# Reshaping a nanobody against a KEOPS Pcc1-like subunit

The target was a Pcc1-like subunit of the KEOPS complex from Thermoplasmata. Its binding site combined the edge of a beta sheet with an adjoining helical surface.

Target sequence: MNTFTKKIVLTISFDSEKQSCIIAGSLKPEMQKDIPHVKIVLKQNKEKIILEFSAMQTNVLRAAINSYVRWIETAYSINCI

Starting nanobody: QVQLQESGGGTVQPGGSLKLSCSAAPERISSFNVVGWFRQAPGQEREFVAGINKKGIITYYADSVKGRFTISRDNAMNAVYLQMNSVKAEDTAVYYCAADDYTSLGFDEEDYAYWGQGTQVTVSS

Backbone model:
């Protein structure tokens, strides 16, 4: 499992720790789904969510990141209504 | 045409800090959907370092610089910064600022339409 050579770490900063926890909670069910050839680790640190993506190929990495960013943007929009 | 301008390069000792800056003209740097930093060491491919989205809420990093480098933006100063802390010899490279109007998050050279000329960072004793 040490064959992944490309890693990107996303940091998303929210207005509060409470908002960060709400958004992280909305991501956890989606993270239960296996995505072939991608390793994803979620961490929380106060008002921040940290996502670590690992994959062998950039296109796989980009697809996974874009999917999660889209999910976060949707959850953020709902929370801010 | 849009021109990106890097500044702040120079020589720094291992373990030291350096802050790079990127600005744009005639457009302001804040007008781009994404701004990123790349670097190229001699004999190496240009590699992604860090990126920041238009709103500044999302920052993202190559694993090699995680925890040591911080990308930020200051729209009032018309600048995007790369704060380099705890620098290592392997950070020696020409650092390039890049920007794009459309890409949500860019990770490859092909994701960025506009490029600066580069600024040299040298880590040596």
């Amino acid at each position: 499992m040490n064959t992944f050579t490309k890693k990107i770490v996303l940091t998303i900063s929210f207005d509060s720790e409470k908002q960060s926890c709400i958004i992280a909670g909305s991501l956890k069910p989606e993270m239960q789904k296996d995505i072939p050839h991608v390793k994803i680790v979620l961490k929380q640190n106060k008002e921040k969510i940290i996502l670590e993506f690992s994959a062998m190929q950039t296109n796989v990495l980009r697809a996974a990141i874009n999917s999660y960013v889209r999910w976060i943007e949707t959850a953020y929009s709902i929370n801010c209504i | 045409q849009v021109q990106l301008q890097e500044s702040g390069g120079g020589t720094v000792q291992p373990g030291g800090s350096l802050k790079l800056s990127c600005s744009a003209a005639p457009e302001r740097i804040s007008s781009f959907n994404v701004v990123g930093w790349f670097r190229q060491a001699p004999g190496q491919e240009r590699e992604f370092v860090a990126g920041i989205n238009k709103k500044g809420i999302i920052t993202y990093y190559a694993d090699s610089v995680k925890g040591r480098f911080t990308i930020s933006r200051d729209n009032a100063m018309n600048a995007v910064y790369l704060q380099m802390n705890s620098v290592k010899a392997e950070d020696t490279a020409v650092y390039y600022c890049a920007a794009d109007d459309y890409t949500s998050l860019g990770f490859d050279e092909e994701d960025y339409a506009y490029w600066g000329q580069g600024t040299q960072v040298t880590v040596s004793s």

All structures and binding effects described here were computed, not measured. Numbering runs sequentially along each chain, rather than by an antibody scheme.

Initially, binder residues Ile57, Thr59, Tyr61 and Asp63, in and just beyond the CDR2 loop, formed backbone hydrogen bonds with target Ser13, Thr11, Val9 and Lys7, respectively. The CDR3 loop covered the helical surface. Each step below made substitutions in the best binder so far, called the reference.

## Step 1: Asp111Glu

Asp111 in CDR3 formed a salt bridge with target Arg62. With Asp111Glu, predicted binding was on par with the reference. The longer glutamate kept the charge and the bridge, apparently adding nothing, and was not retained.

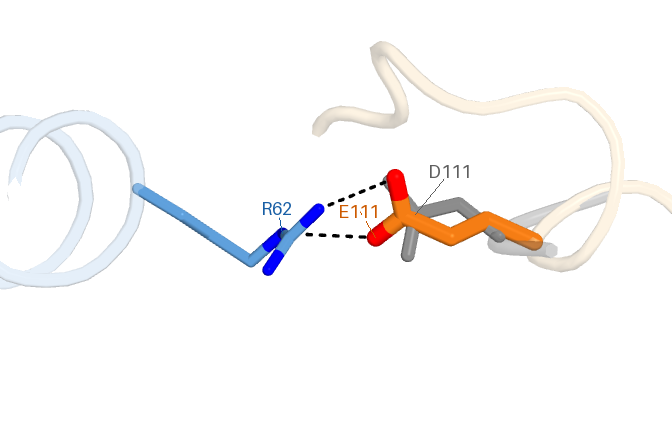
Asp111Glu beside target Arg62, with the old side chain gray, the new one orange and the target blue. Each close-up shows one of several predicted models, with close polar atoms joined by dashes; a bond that most other predictions lack is treated as absent in the text.

## Step 2: Val34Ile/Ile57Asn/Phe107Leu

Val34 in CDR1 had no stable contact, Ile57 paired with target Ser13, and Phe107 in CDR3 rested against target Ile8, Arg62 and Ile65. With all three replaced, predicted affinity climbed, making this the reference.

Asn57 kept the backbone bond and added packing against target Ser13. Leu107 no longer reached target Ile65, which binder Leu105 now touched, while Ile34 remained uninvolved. The smaller leucine may have let its neighbours settle, but this step could not separate the contributions.

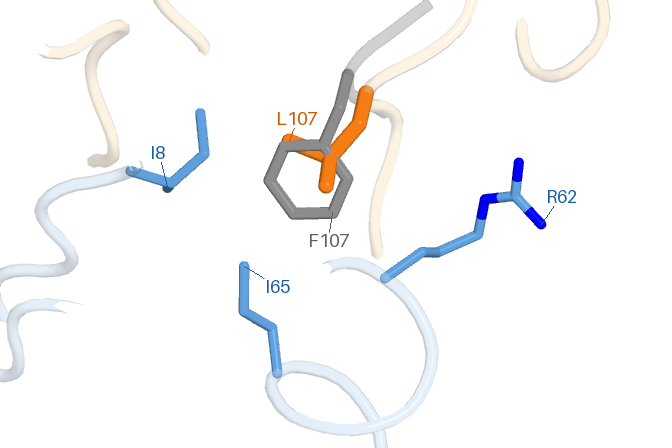
Phe107Leu among target Ile8, Arg62 and Ile65.

## Step 3: Asn57Ile

Asn57 lay against target Ser13. Restoring isoleucine alone was a setback for predicted binding, and no reliable bound arrangement emerged. In this background, a polar amide probably suited the strand edge better than a branched hydrocarbon.

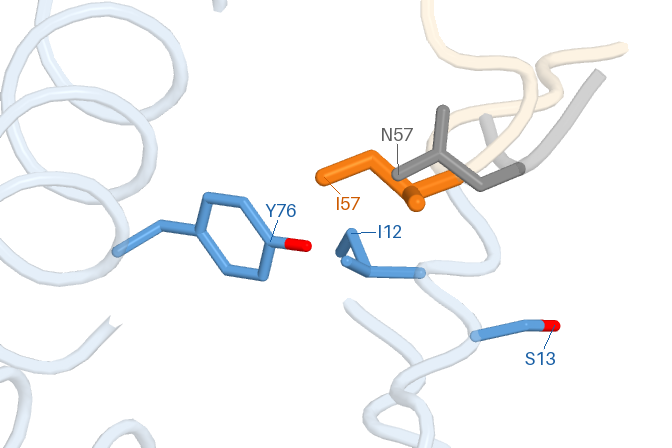
Asn57Ile near target Ile12, Ser13 and Tyr76.

## Step 4: Ile58Ser/Leu105Tyr/Asp108Leu

Ile58 touched target Leu10 and Ile12, Leu105 met target Arg62, Ile65 and Asn66, and Asp108 bridged to that arginine. The variant's modelled grip loosened sharply, leaving its placement uncertain. Lost hydrophobic packing, added bulk and a missing charge were all plausible causes.

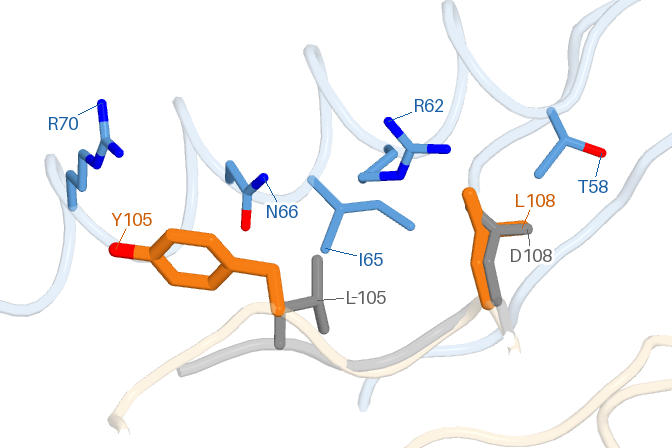
Leu105Tyr/Asp108Leu overlaid on the reference pose, near target Arg62, Ile65 and Asn66.

## Step 5: Tyr60Asn/Leu105Ile

Tyr60 in CDR2 covered target Leu10, while Leu105 leaned on the target helix. Replacing both gave a far poorer predicted binder, with no dependable pose. Either losing the ring or moving leucine's branch nearer the backbone could have spoiled the fit.

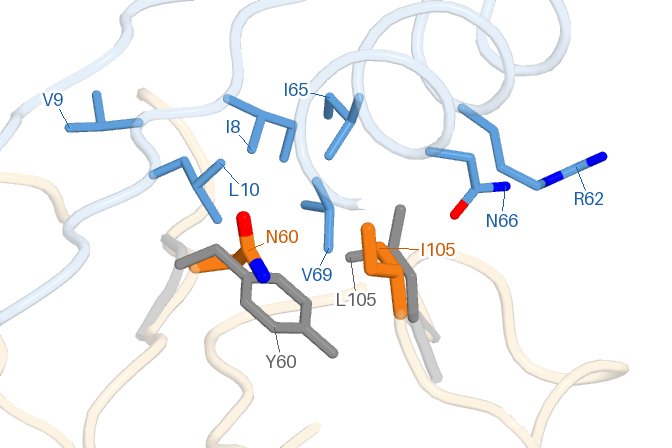
Tyr60Asn/Leu105Ile overlaid on the reference pose, near target Leu10, Ile65 and Asn66.

## Step 6: Tyr60Arg/Asp108Thr

Tyr60 contacted target Leu10, and Asp108 paired with target Arg62. With these substitutions, computed affinity fell steeply, and the contacts were unresolved. The pair put charge beside a hydrophobic patch and removed an acid, either of which might have hurt.

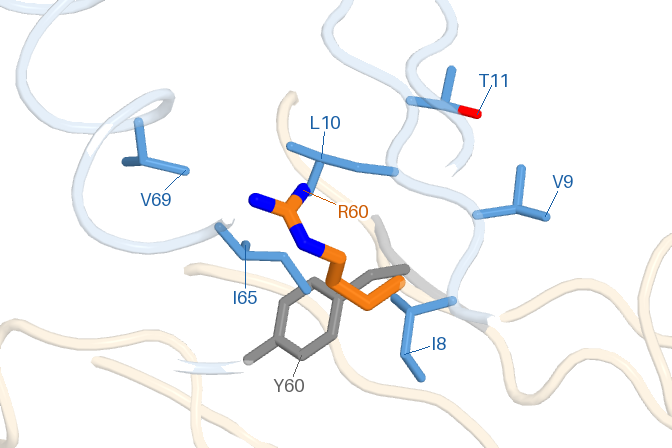
Tyr60Arg overlaid on the reference pose, near target Ile8, Leu10 and Ile65.

## Step 7: Ile58Tyr/Leu107Val

Ile58 sat against target Leu10 and Ile12, and Leu107 against target Ile8 and Arg62. Together, the substitutions were a major predicted setback, yielding no convincing complex. Tyrosine may have been too large, or valine too short.

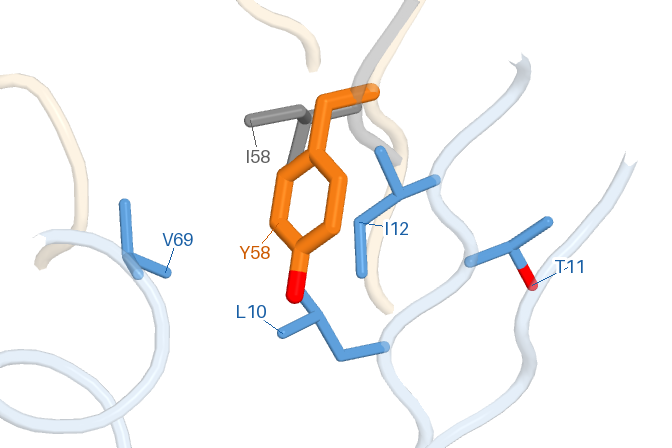
Ile58Tyr overlaid on the reference pose, near target Leu10, Ile12 and Val69.

## Step 8: Lys55Arg/Thr59Ser/Leu107Phe

Lys55 in CDR2 grazed target Tyr76, Thr59 paired with target Thr11, and Leu107 touched target Ile8 and Arg62. This variant's predicted grip loosened, and its position was unclear. Phenylalanine may have undone the repacking of step 2, though its effect was not isolated.

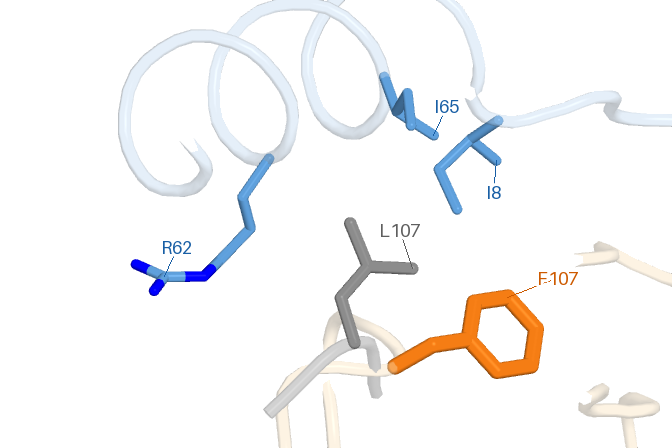
Leu107Phe overlaid on the reference pose, near target Ile8, Arg62 and Ile65.

## Step 9: Tyr60Asn

Here Tyr60, lying over target Leu10, changed alone. Asparagine made a far poorer predicted binder that could not be placed reliably. This suggested that the ring supplied important hydrophobic cover, and that its loss could have sufficed to explain step 5.

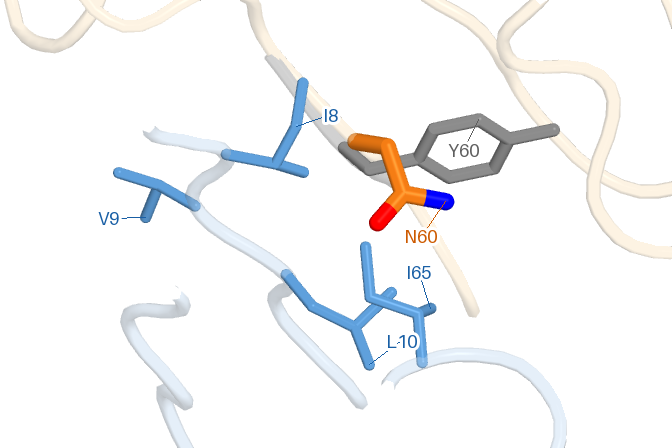
Tyr60Asn overlaid on the reference pose, near target Ile8, Leu10 and Ile65.

## Step 10: Asn57His/Tyr60Phe/Leu107Asn

Asn57 met target Ser13, Tyr60 target Leu10, and Leu107 target Ile8 and Arg62. With the three changed, expected affinity dropped greatly, without a trustworthy pose. Polar Asn107 plausibly suited its greasy surroundings poorly, but the histidine or tyrosine's lost hydroxyl could also have mattered.

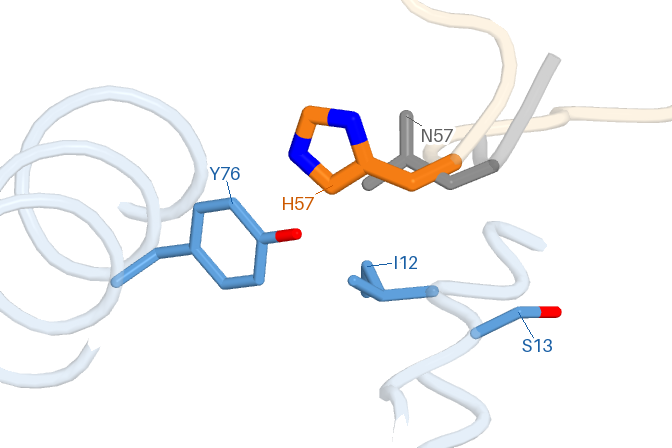
Asn57His near target Ile12, Ser13 and Tyr76.

## Step 11: Thr59Arg

Thr59 bonded to target Thr11 through its backbone. Introducing arginine was neutral for predicted binding, so the reference stayed. The bond survived, probably because it depended little on the side chain.

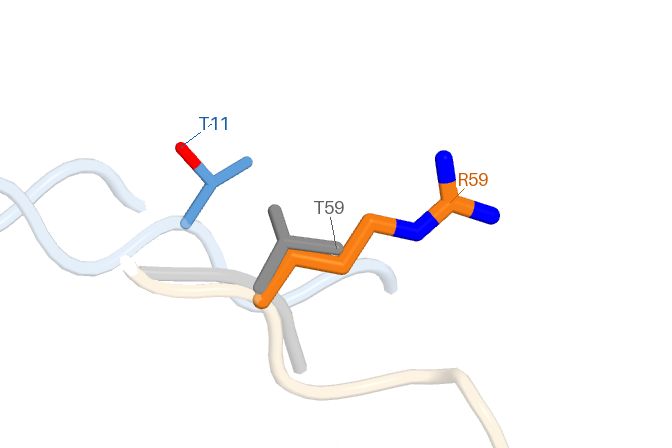
Thr59Arg opposite target Thr11.

## Step 12: Asn57Gln/Leu105Phe/Asp111Glu

Asn57 contacted target Ser13, Leu105 lay on the target helix, and Asp111 now only brushed target Arg62. The variant's computed grip loosened.

Gln57 traded packing on target Ser13 for another hydrogen bond to it and contact with target Tyr76. Glu111 bridged to target Arg62, while Phe105 lost target Asn66. The ring may have fitted poorly, but the contacts did not clearly explain the decline.

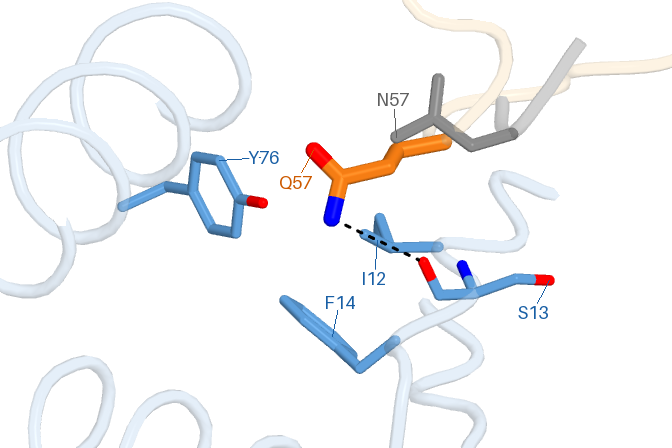
Asn57Gln near target Ser13, Phe14 and Tyr76.

## Step 13: Ile58Tyr/Leu105Glu

Ile58 and Leu105 supplied hydrophobic contact with the target's strand and helix, respectively. Their replacements gave a much poorer predicted binder with no settled pose. Crowding at 58 or burying a charge at 105 could have been responsible.

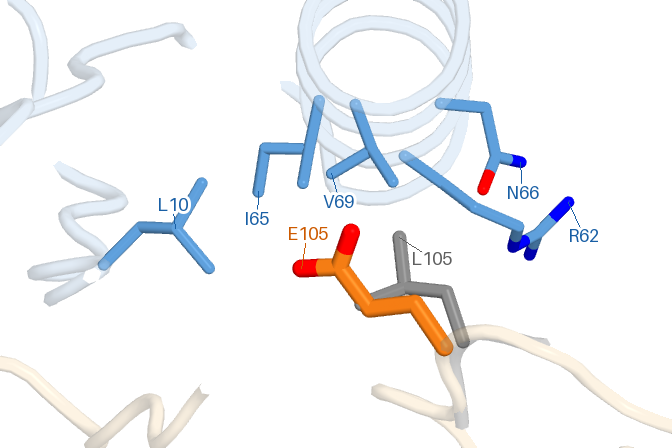
Leu105Glu overlaid on the reference pose, near target Arg62, Ile65 and Asn66.

## Step 14: Ile58Thr/Leu107Ile/Asp108Tyr

Ile58 and Leu107 touched the target strand, and both Leu107 and Asp108 met target Arg62. The combination was a large setback for modelled binding, leaving the interface undefined. Altered packing or the missing acid may have contributed.

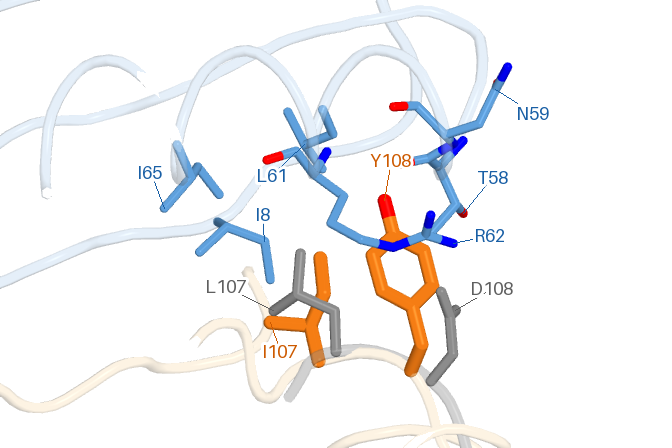
Leu107Ile/Asp108Tyr overlaid on the reference pose, near target Ile8, Thr58 and Arg62.

## Step 15: Asp108Glu

Asp108 formed a salt bridge with target Arg62. With glutamate there, predicted affinity rose, and the variant became the reference.

Glu108 kept the bridge and, probably through its extra reach, gained packing and a hydrogen bond with target Thr58. Binder Leu105 added a backbone hydrogen bond to target Arg62 but stopped packing against target Asn66.

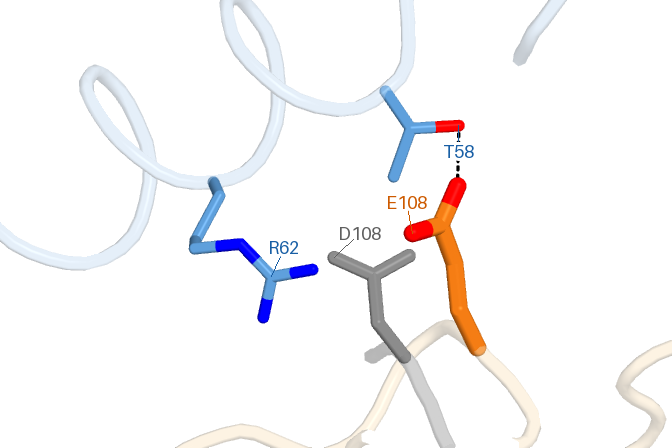
Asp108Glu beside target Thr58 and Arg62.

## Step 16: Ile58Thr/Leu107Phe/Asp111Ile

Ile58 touched target Leu10 and Ile12, Leu107 met target Ile8, Thr58 and Arg62, and Asp111 again bridged to that arginine. The variant's predicted grip loosened greatly, with no credible pose. Added polarity at 58, bulk at 107 and lost charge at 111 were all possible reasons.

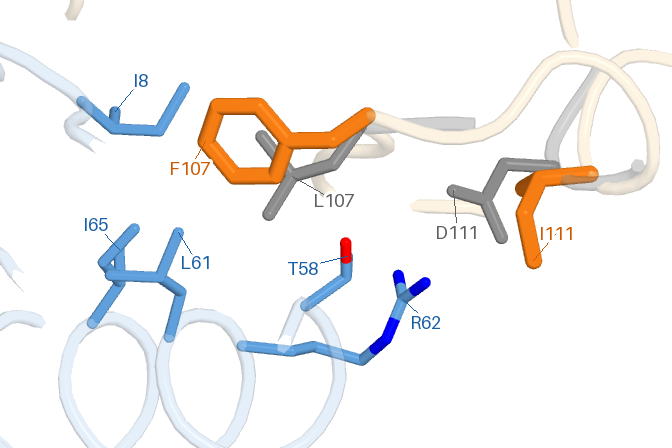
Leu107Phe/Asp111Ile overlaid on the reference pose, near target Ile8, Thr58 and Arg62.

## Step 17: Tyr102Asp/Thr103Ser

Neither Tyr102 nor Thr103 in CDR3 touched the target consistently. Replacing both gave a far better predicted binder, which became the reference.

Asp102 only skimmed target Arg62, and Ser103 made no lasting contact. Elsewhere, binder Ile58 reached target Val69, and Leu105 gained a backbone hydrogen bond to target Asn66 while losing packing against target Arg62. Binder Glu108 lost its salt bridge and hydrogen bond, and binder Lys66 approached the like-charged target Lys43. Extra negative charge or a reshaped loop may have helped, but these mixed changes did not explain so large a gain.

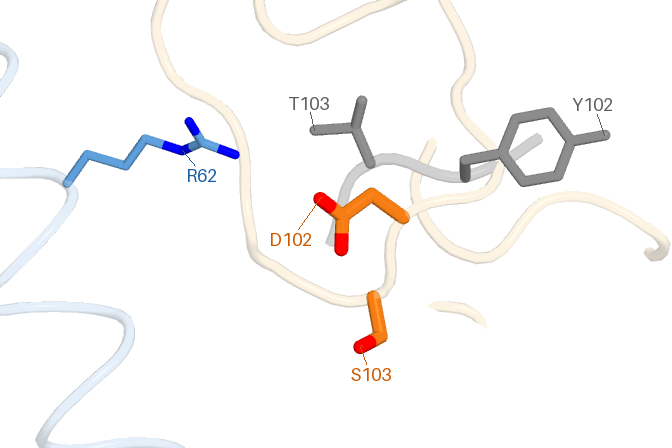
Tyr102Asp/Thr103Ser near target Arg62.

## The resulting nanobody

The best design carried Val34Ile/Ile57Asn/Tyr102Asp/Thr103Ser/Phe107Leu/Asp108Glu. It was predicted to bind far better than the start, with a confidently modelled interface.

Final sequence: QVQLQESGGGTVQPGGSLKLSCSAAPERISSFNIVGWFRQAPGQEREFVAGINKKGNITYYADSVKGRFTISRDNAMNAVYLQMNSVKAEDTAVYYCAADDDSSLGLEEEDYAYWGQGTQVTVSS

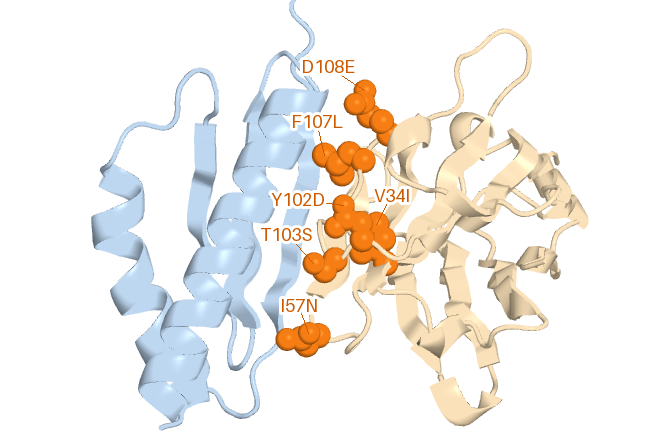
The whole final complex, with the target pale blue, the binder pale orange and the changed side chains as orange spheres.

## What this target wants

The predictions favored backbone pairing between binder positions 57, 59, 61 and 63 and the target strand. Asparagine beat isoleucine at 57, while 59 accepted threonine or arginine. Alongside, binder Phe48, Ile58, Tyr60, Leu105 and Leu107 covered the hydrophobic surface between strand and helix.

Near target Arg62, the predictions favored an acidic CDR3: glutamate at 108, an acid at 111, and Asp102 together with Ser103.

The clearest thing to avoid was replacing binder Tyr60 with small, polar asparagine. Every variant that replaced Ile58, Leu105 or Leu107, or removed the acid at 108 or 111, also lost predicted affinity, although those substitutions were only tried in combinations.